The binder covers a surface made mostly of loops on an Actinomycetota forkhead-associated (FHA) protein, a family known for recognizing phosphorylated peptides. It is a 90-residue minibinder that meets this surface mainly through its second and third helices. All structures and outcomes here are computed, so "better" and "worse" reflect predictions and not measured affinities.

Target sequence: MTPLDSGEQPPSNVDTTLSLGYPETADTSRPRIGLSPQESALVAALPDGAGILISHQGPAAGSRFLLDTDEVSVGRSEKADILLDDATVSRKHALFSKVAGGYEVRDVGSLNGTYVNLERIERTNLRTGDEVQIGKFRLTYYASIADGAGHS

Starting binder: MSSIEEFKILFKTILALLLKLKSLLKSGKNSEEAREVFEQLQEARNDFQDAFREQPEEIFENEDGDDGGFTEEELENLQDEYDDYADELQ

A model of the two together, with the target as the first chain:
Amino acid sequence: MTPLDSGEQPPSNVDTTLSLGYPETADTSRPRIGLSPQESALVAALPDGAGILISHQGPAAGSRFLLDTDEVSVGRSEKADILLDDATVSRKHALFSKVAGGYEVRDVGSLNGTYVNLERIERTNLRTGDEVQIGKFRLTYYASIADGAGHS
Amino acid sequence: MSSIEEFKILFKTILALLLKLKSLLKSGKNSEEAREVFEQLQEARNDFQDAFREQPEEIFENEDGDDGGFTEEELENLQDEYDDYADELQ
Repeated sequence: MTPLDSGEQPPSNVDTTLSLGYPETADTSRPRIGLSPQESALVAALPDGAGILISHQGPAAGSRFLLDTDEVSVGRSEKADILLDDATVSRKHALFSKVAGGYEVRDVGSLNGTYVNLERIERTNLRTGDEVQIGKFRLTYYASIADGAGHS
Repeated sequence: MSSIEEFKILFKTILALLLKLKSLLKSGKNSEEAREVFEQLQEARNDFQDAFREQPEEIFENEDGDDGGFTEEELENLQDEYDDYADELQ
């Protein structure tokens, strides 16, 4: 009886690009604030004014959340646009709002607060590379190339 | 001065202030006292947030569930109550 595990290396270049989820450590081989090639491609594909939140570390590493509407809510409630189903997250926790040059984040009365780059905030405009902490989740914001490359 | 003990004190303080605020809002009188209580609540919340930021997992009970920590349900209930009342006093 031969487990399939022992033959686990078919040529990945041929046709077995079954969208395999990545291991929990998929992108921890290097400390970074910059983007991997795959993440750079995602940012390059963003429409003007859009953004993306990427978790680079911790138990949610690899998660990605698109910001492309006027308001994107975050919370533990299933009604949130971004659902962070964890006890450290308030039911209504934070709100990302589209502004000139990208997004702002605002804490909407959460118990545990919202932090950007380790500073507690009520609201602040985001720049590429800013880390937003909501509960135990740490999410790095990336603006579209058009917004992040310069003036709106 | 253990982190769990600090969280327990802060949690109980926040809960007590929320209950007091609920009573003041239900009576509908003395909005000045309600705002003073809300200010105290914000101070307790800030202290809780400072402790939480450093070690968010520490506020919960261990996997055994009995060490004086909090259940996830207790924290969720406190957060929901806080959210319900904080918005009314901005």

Each candidate makes its replacements in the incumbent, the best design so far, and is compared with it. Replacements are always in the binder.

## Candidate 1: I14L and E76M

I14, in helix 1, grazes target L111, while E76, in helix 3, packs against target R76 and A87 and forms a salt bridge with that arginine. The two replacements have about no net effect on predicted binding, and the starting design stays the incumbent.

L14 now packs on L111. M76 keeps the packing but loses the salt bridge, and a few contacts elsewhere disappear. Gains and losses may cancel, or neither replacement may matter much.

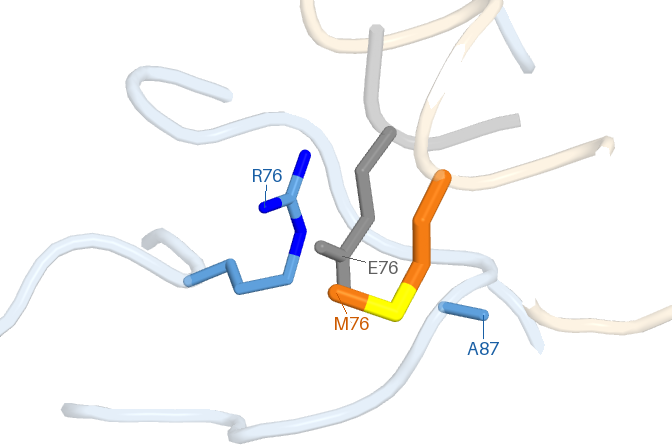
E76M beside target R76 and A87, with the old side chain in gray, the new one in orange and target residues in blue. These views use one predicted model apiece and draw its polar contacts as dashes; the description keeps to bonds found in a majority of the models.

## Candidate 2: Q49W

Q49, in helix 2, packs against target L111, N112 and R120, and hydrogen-bonds to R120 and the L111 backbone. Its own backbone bonds to target Y115. Once Q49W is made, the predicted interaction is undermined.

The model cannot place this variant with confidence. An indole is probably too bulky here and ill suited to the amide's hydrogen bonds.

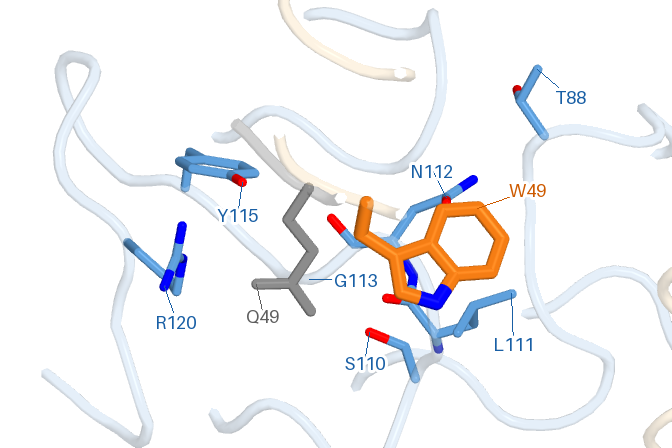
Q49W, laid onto the earlier design's pose, near target L111, N112, Y115 and R120.

## Candidate 3: Q49E and E76K

Q49 bonds to the target's L111 backbone, and E76 pairs with target R76. Following Q49E and E76K, the complex shows impaired predicted binding.

No reliable pose emerges. Charged glutamate cannot donate a hydrogen bond to a backbone carbonyl, and lysine would put a positive charge beside R76. Either could be responsible.

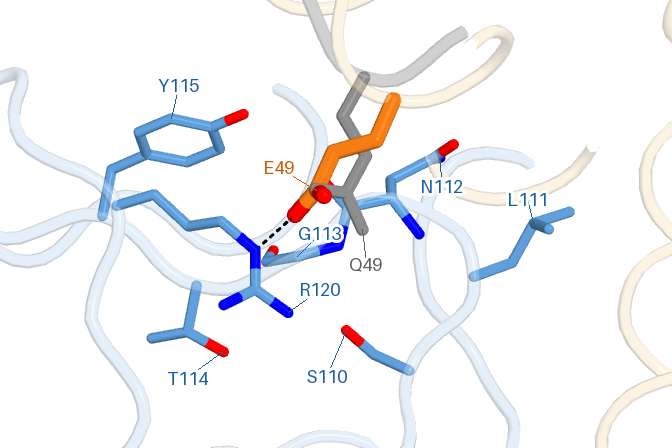
Q49E near target L111, N112, Y115 and R120.

## Candidate 4: F60H, L78V and D80E

F60, in helix 2, rests on target A87 and T88. In helix 3, L78 touches target L111, and D80 forms salt bridges with target R76 and R91. With all three replaced, the binder's modelled hold is weaker.

The docking is uncertain. Reduced hydrophobic contact and a displaced carboxylate are plausible causes that this candidate cannot separate.

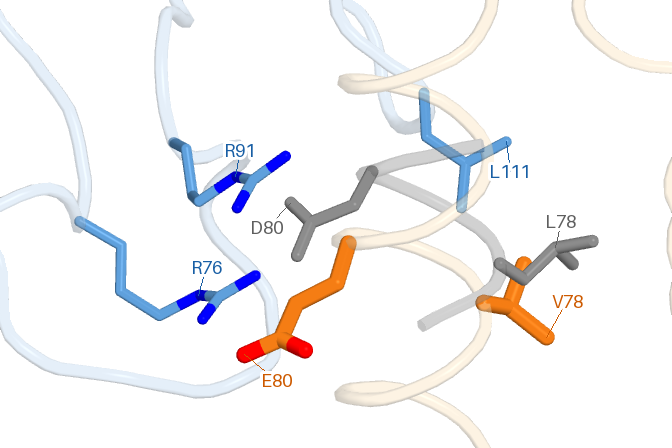
D80E and L78V with target R76, R91 and L111.

## Candidate 5: Q79T and Y82F

Both sites are in helix 3 and pack on target L111. Q79 also bonds to the target's A87 backbone, and Y82 touches target S110. In this variant, predicted recognition is poorer than in the incumbent.

There is no trustworthy pose to inspect. Threonine shortens one side chain and phenylalanine removes a hydroxyl from the other, and either might matter.

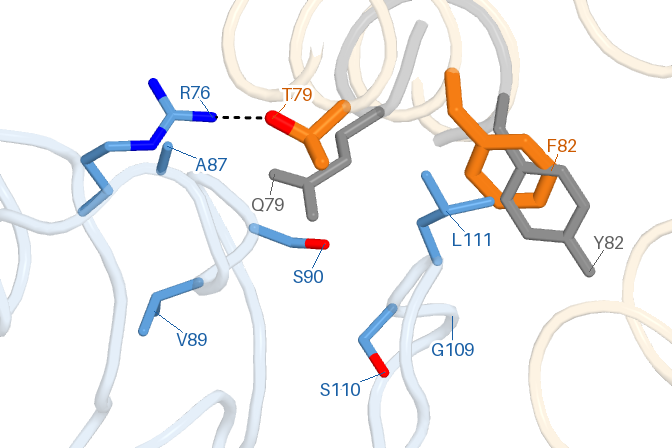
Q79T and Y82F near target A87, S90, S110 and L111.

## Candidate 6: R45E and Y82F

R45, in helix 2, forms a salt bridge with target D107, bonds to the backbone of target S110 and L111, and packs on L111. Y82 lies against the same loop. What follows from R45E and Y82F is a predicted impairment.

The binding mode is unresolved. Glutamate should be repelled by D107, but Y82F also appears in the previous candidate and remains a suspect.

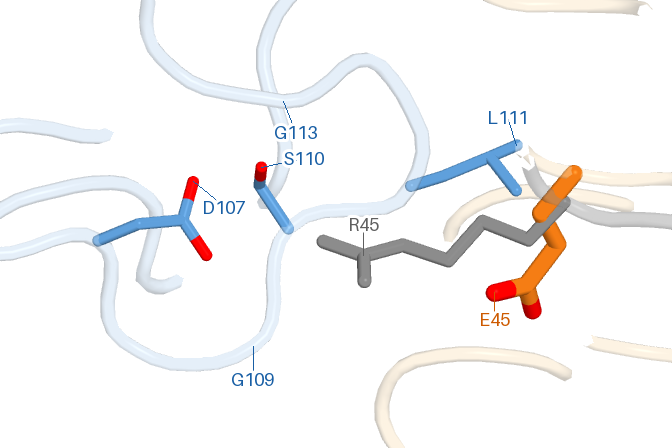
R45E near target D107, S110 and L111.

## Candidate 7: F48L, D50E and E72Q

In helix 2, F48 only brushes target N112, and D50 pairs with target R120. E72, in helix 3, touches target A87. Once these replacements are made, the modelled interaction is weakened.

The complex has no dependable geometry, and the old contacts do not identify which of these modest changes is costly.

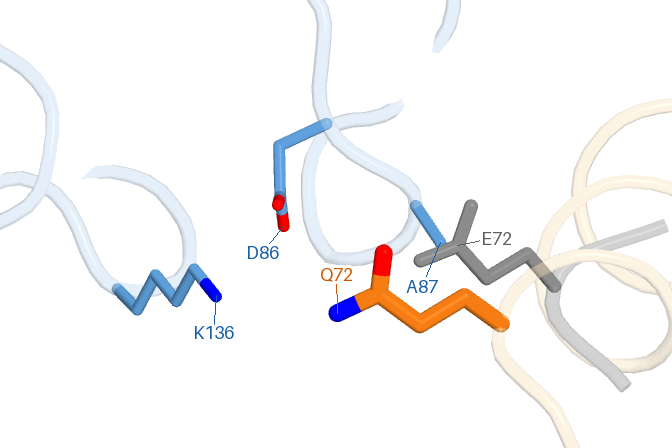
E72Q near target D86, A87 and K136.

## Candidate 8: D83Q

D83, in helix 3, makes only marginal contact with target R91, K92 and G109. Following D83Q, the complex shows improved predicted binding, and this becomes the incumbent.

Q83 hydrogen-bonds to the backbone of K92 and G109 and packs on K92. Binder D80 gains a backbone hydrogen bond to R91, while binder Q49 loses its packing on L111. Glutamine is longer than aspartate and can donate as well as accept hydrogen bonds, which likely lets it engage the target's main chain.

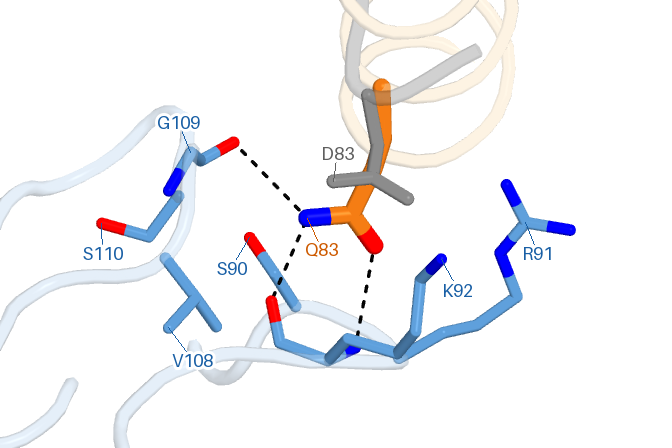
D83Q near target R91, K92 and G109.

## Candidate 9: Q83L

Q83 bonds to the target backbone at K92 and G109. In the Q83L variant, the binder's predicted hold is far weaker.

The model finds no convincing placement. Leucine offers similar bulk without any side-chain hydrogen bonding, suggesting that filling the space is not enough.

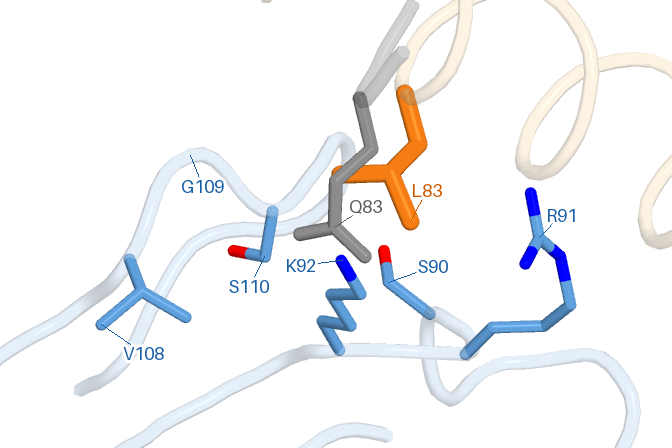
Q83L near target R91, K92 and G109.

## Candidate 10: F48Y

F48 sits in helix 2, scarcely touching target N112. In the F48Y variant, predicted recognition improves over the incumbent, and the replacement is kept.

Y48 packs on target L111 and N112 and hydrogen-bonds to N112. The added hydroxyl probably secures the ring against this loop.

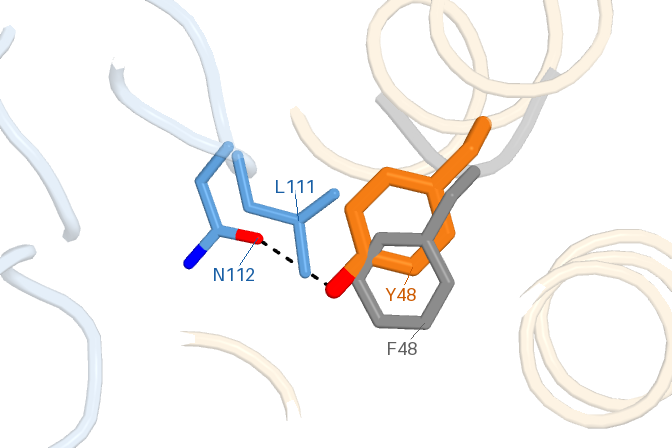
F48Y beside target L111 and N112.

## Candidate 11: N46L, E57Q and Q79V

In helix 2, N46 packs on target R120 and bonds to it through its own backbone, while E57 has no steady contact. Q79 now bonds to target S90 and the A87 backbone and packs on target L111. The computed result of changing all three is enhanced binding, and all are carried forward.

L46 preserves the R120 contacts, binder Q57 grazes target K136, and V79 trades hydrogen bonds for packing on S90 and L111. Binder E76 recovers its salt bridge with target R76, although binder E72 approaches the like-charged target D86 and binder P56 leaves K136. Compact nonpolar packing at 79 may help, but no replacement can be credited alone.

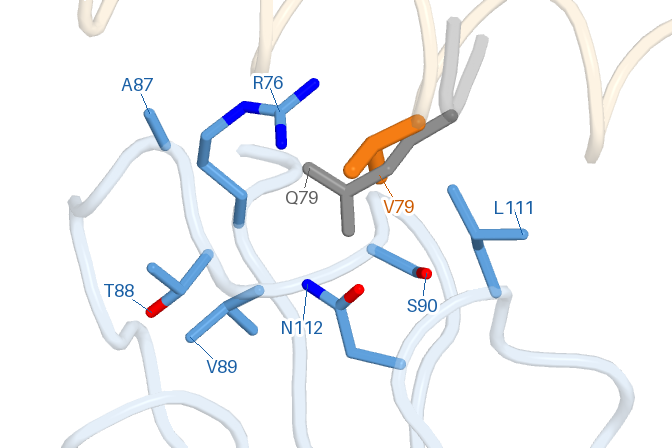
Q79V near target A87, S90 and L111.

## Candidate 12: Q83R

Q83 now bonds to the backbone of target R91, K92 and G109. Once Q83R is made, the predicted interaction is severely undermined.

No pose is well supported. Arginine can donate hydrogen bonds, but it is longer and brings positive charge toward R91 and K92. Taken with aspartate and leucine, this suggests that the site prefers a neutral, polar side chain of glutamine's reach.

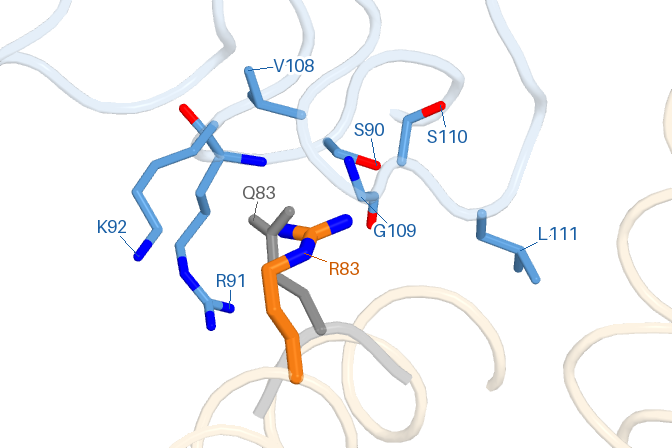
Q83R, laid onto the earlier design's pose, near target R91, K92 and G109.

## Candidate 13: F52L, L78F and V79T

F52, in helix 2, packs on target T88, N112 and G135. L78 and V79 both touch target L111, and V79 also meets target S90. Following these replacements, the complex shows greatly impaired predicted binding.

The binder cannot be positioned reliably. A lost ring at 52, crowding at 78 or added polarity at 79 could each disturb the packing.

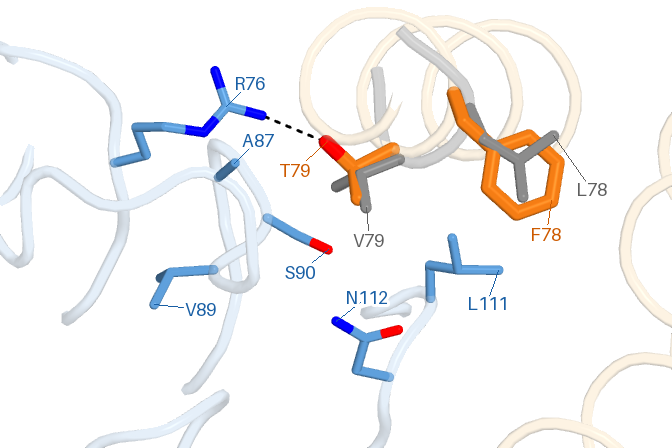
V79T and L78F near target S90, L111 and N112.

## Candidate 14: Y82M

Y82 lies against target S110 and L111. In the Y82M variant, the binder's modelled hold is much weaker.

The pose is indeterminate. Flexible methionine probably cannot replace the broad, rigid ring. Since both Y82F candidates also rank lower, the hydroxyl may matter too, though that change is never tested alone.

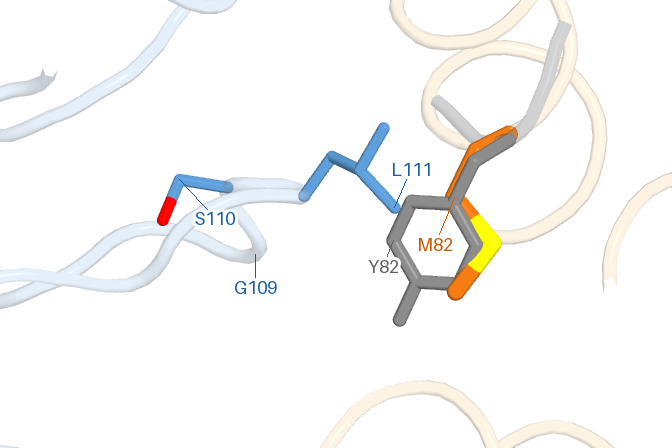
Y82M near target G109, S110 and L111.

## Candidate 15: L46F

L46 packs on target R120, with its backbone bonded to the same residue. In the L46F variant, predicted recognition is far poorer than in the incumbent.

No credible arrangement is found. Aromatic rings can stack on arginine, but this site accommodates the smaller asparagine and leucine, so size may be the obstacle.

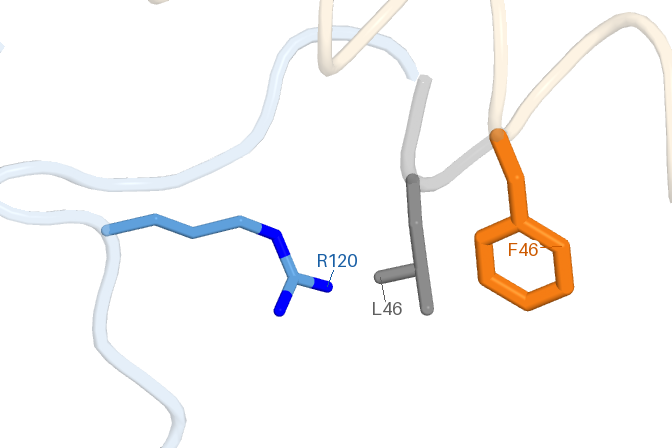
L46F beside target R120.

## Candidate 16: Q57Y and E76M

Binder Q57 lightly touches target K136, and E76 packs on target R76 and A87 while pairing with the arginine. What follows from Q57Y and E76M is a large predicted impairment.

Y57 packs on K136, and M76 again keeps the packing without the salt bridge. Binder L75 loses target A87 and binder Y82 loses target S110, although the like-charge contact at binder E72 also goes. E76M is tolerated in candidate 1, so the tyrosine or the changed background may account for the difference.

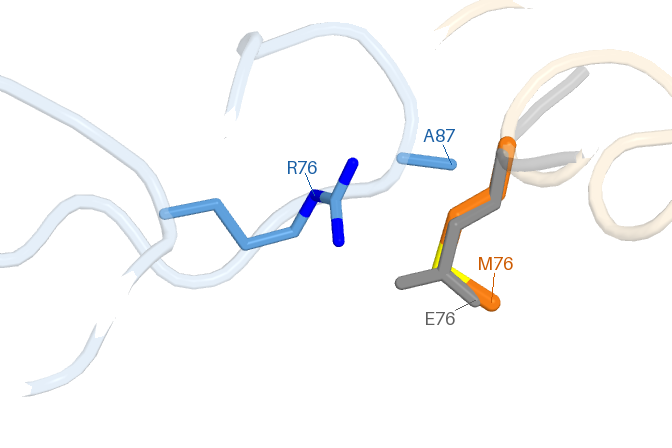
E76M beside target R76 and A87.

## Candidate 17: R45K

R45 pairs with target D107, bonds to the target's S110 backbone and packs on L111. Once R45K is made, the predicted interaction is weakened.

K45 retains only the L111 packing. Positive charge alone appears insufficient, probably because arginine's longer, branched tip can reach the acid and the backbone together.

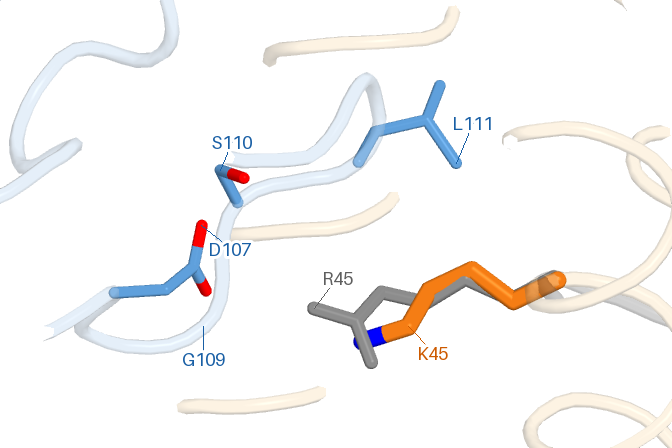
R45K near target D107, S110 and L111.

## Candidate 18: P56M and L75M

P56, in helix 2, has no steady target contact at this point, and L75, in helix 3, packs on target A87 and T88. Following P56M and L75M, the complex shows improved predicted binding, and both are kept.

M56 packs on target K136, while M75 preserves the leucine's contacts. Binder F60 gains packing on target Q57 and R138, and binder F70 on target T88. Removing a helix proline may let this region settle differently, but the two replacements are not tested separately.

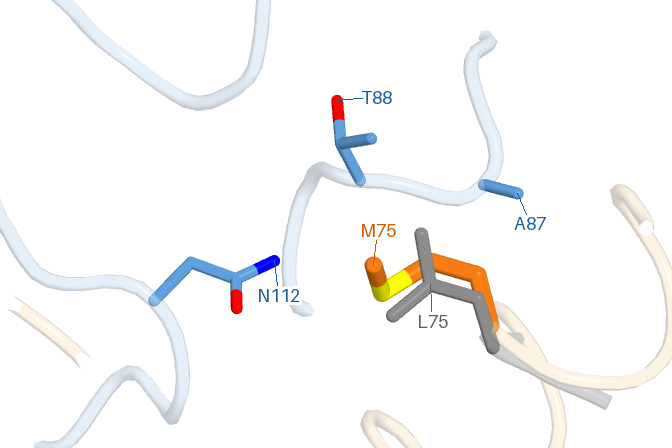
L75M near target A87, T88 and N112.

## The resulting design

Candidate 18 is the overall best, with a confidently modelled interface and predicted binding far better than at the start. It carries N46L, F48Y, P56M, E57Q, L75M, Q79V and D83Q.

Final binder: MSSIEEFKILFKTILALLLKLKSLLKSGKNSEEAREVFEQLQEARLDYQDAFREQMQEIFENEDGDDGGFTEEEMENLVDEYQDYADELQ

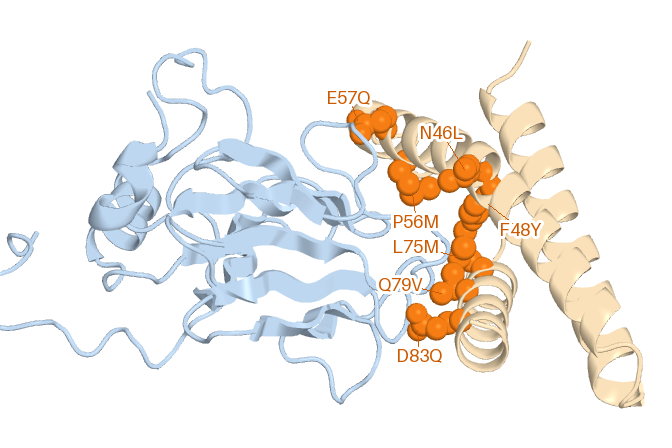
The final complex, with the target in pale blue, the binder in pale orange and side chains that differ from the start as orange spheres.

## What this target wants

The predictions favor a binder that surrounds the target's S110–N112 loop. Single replacements support arginine at binder position 45 for target D107, tyrosines at 48 and 82 against the loop, and glutamine at 49 for its backbone. They also favor glutamine at 83 for the target backbone at R91, K92 and G109, and leucine over phenylalanine at 46.

The remaining preferences rest on modelled contacts and combined replacements. Nonpolar binder residues L78 and V79 cover target L111, F52 and M75 cover target T88, and M56 meets target K136. Acids at binder positions 50, 76, 80, 84 and 87 pair with the basic rim formed by target R120, R76, R91 and K92.

The predictions argue against large aromatics at binder positions 46 and 49, leucine or a charged side chain at 83, and even seemingly mild swaps such as lysine at 45 or methionine at 82.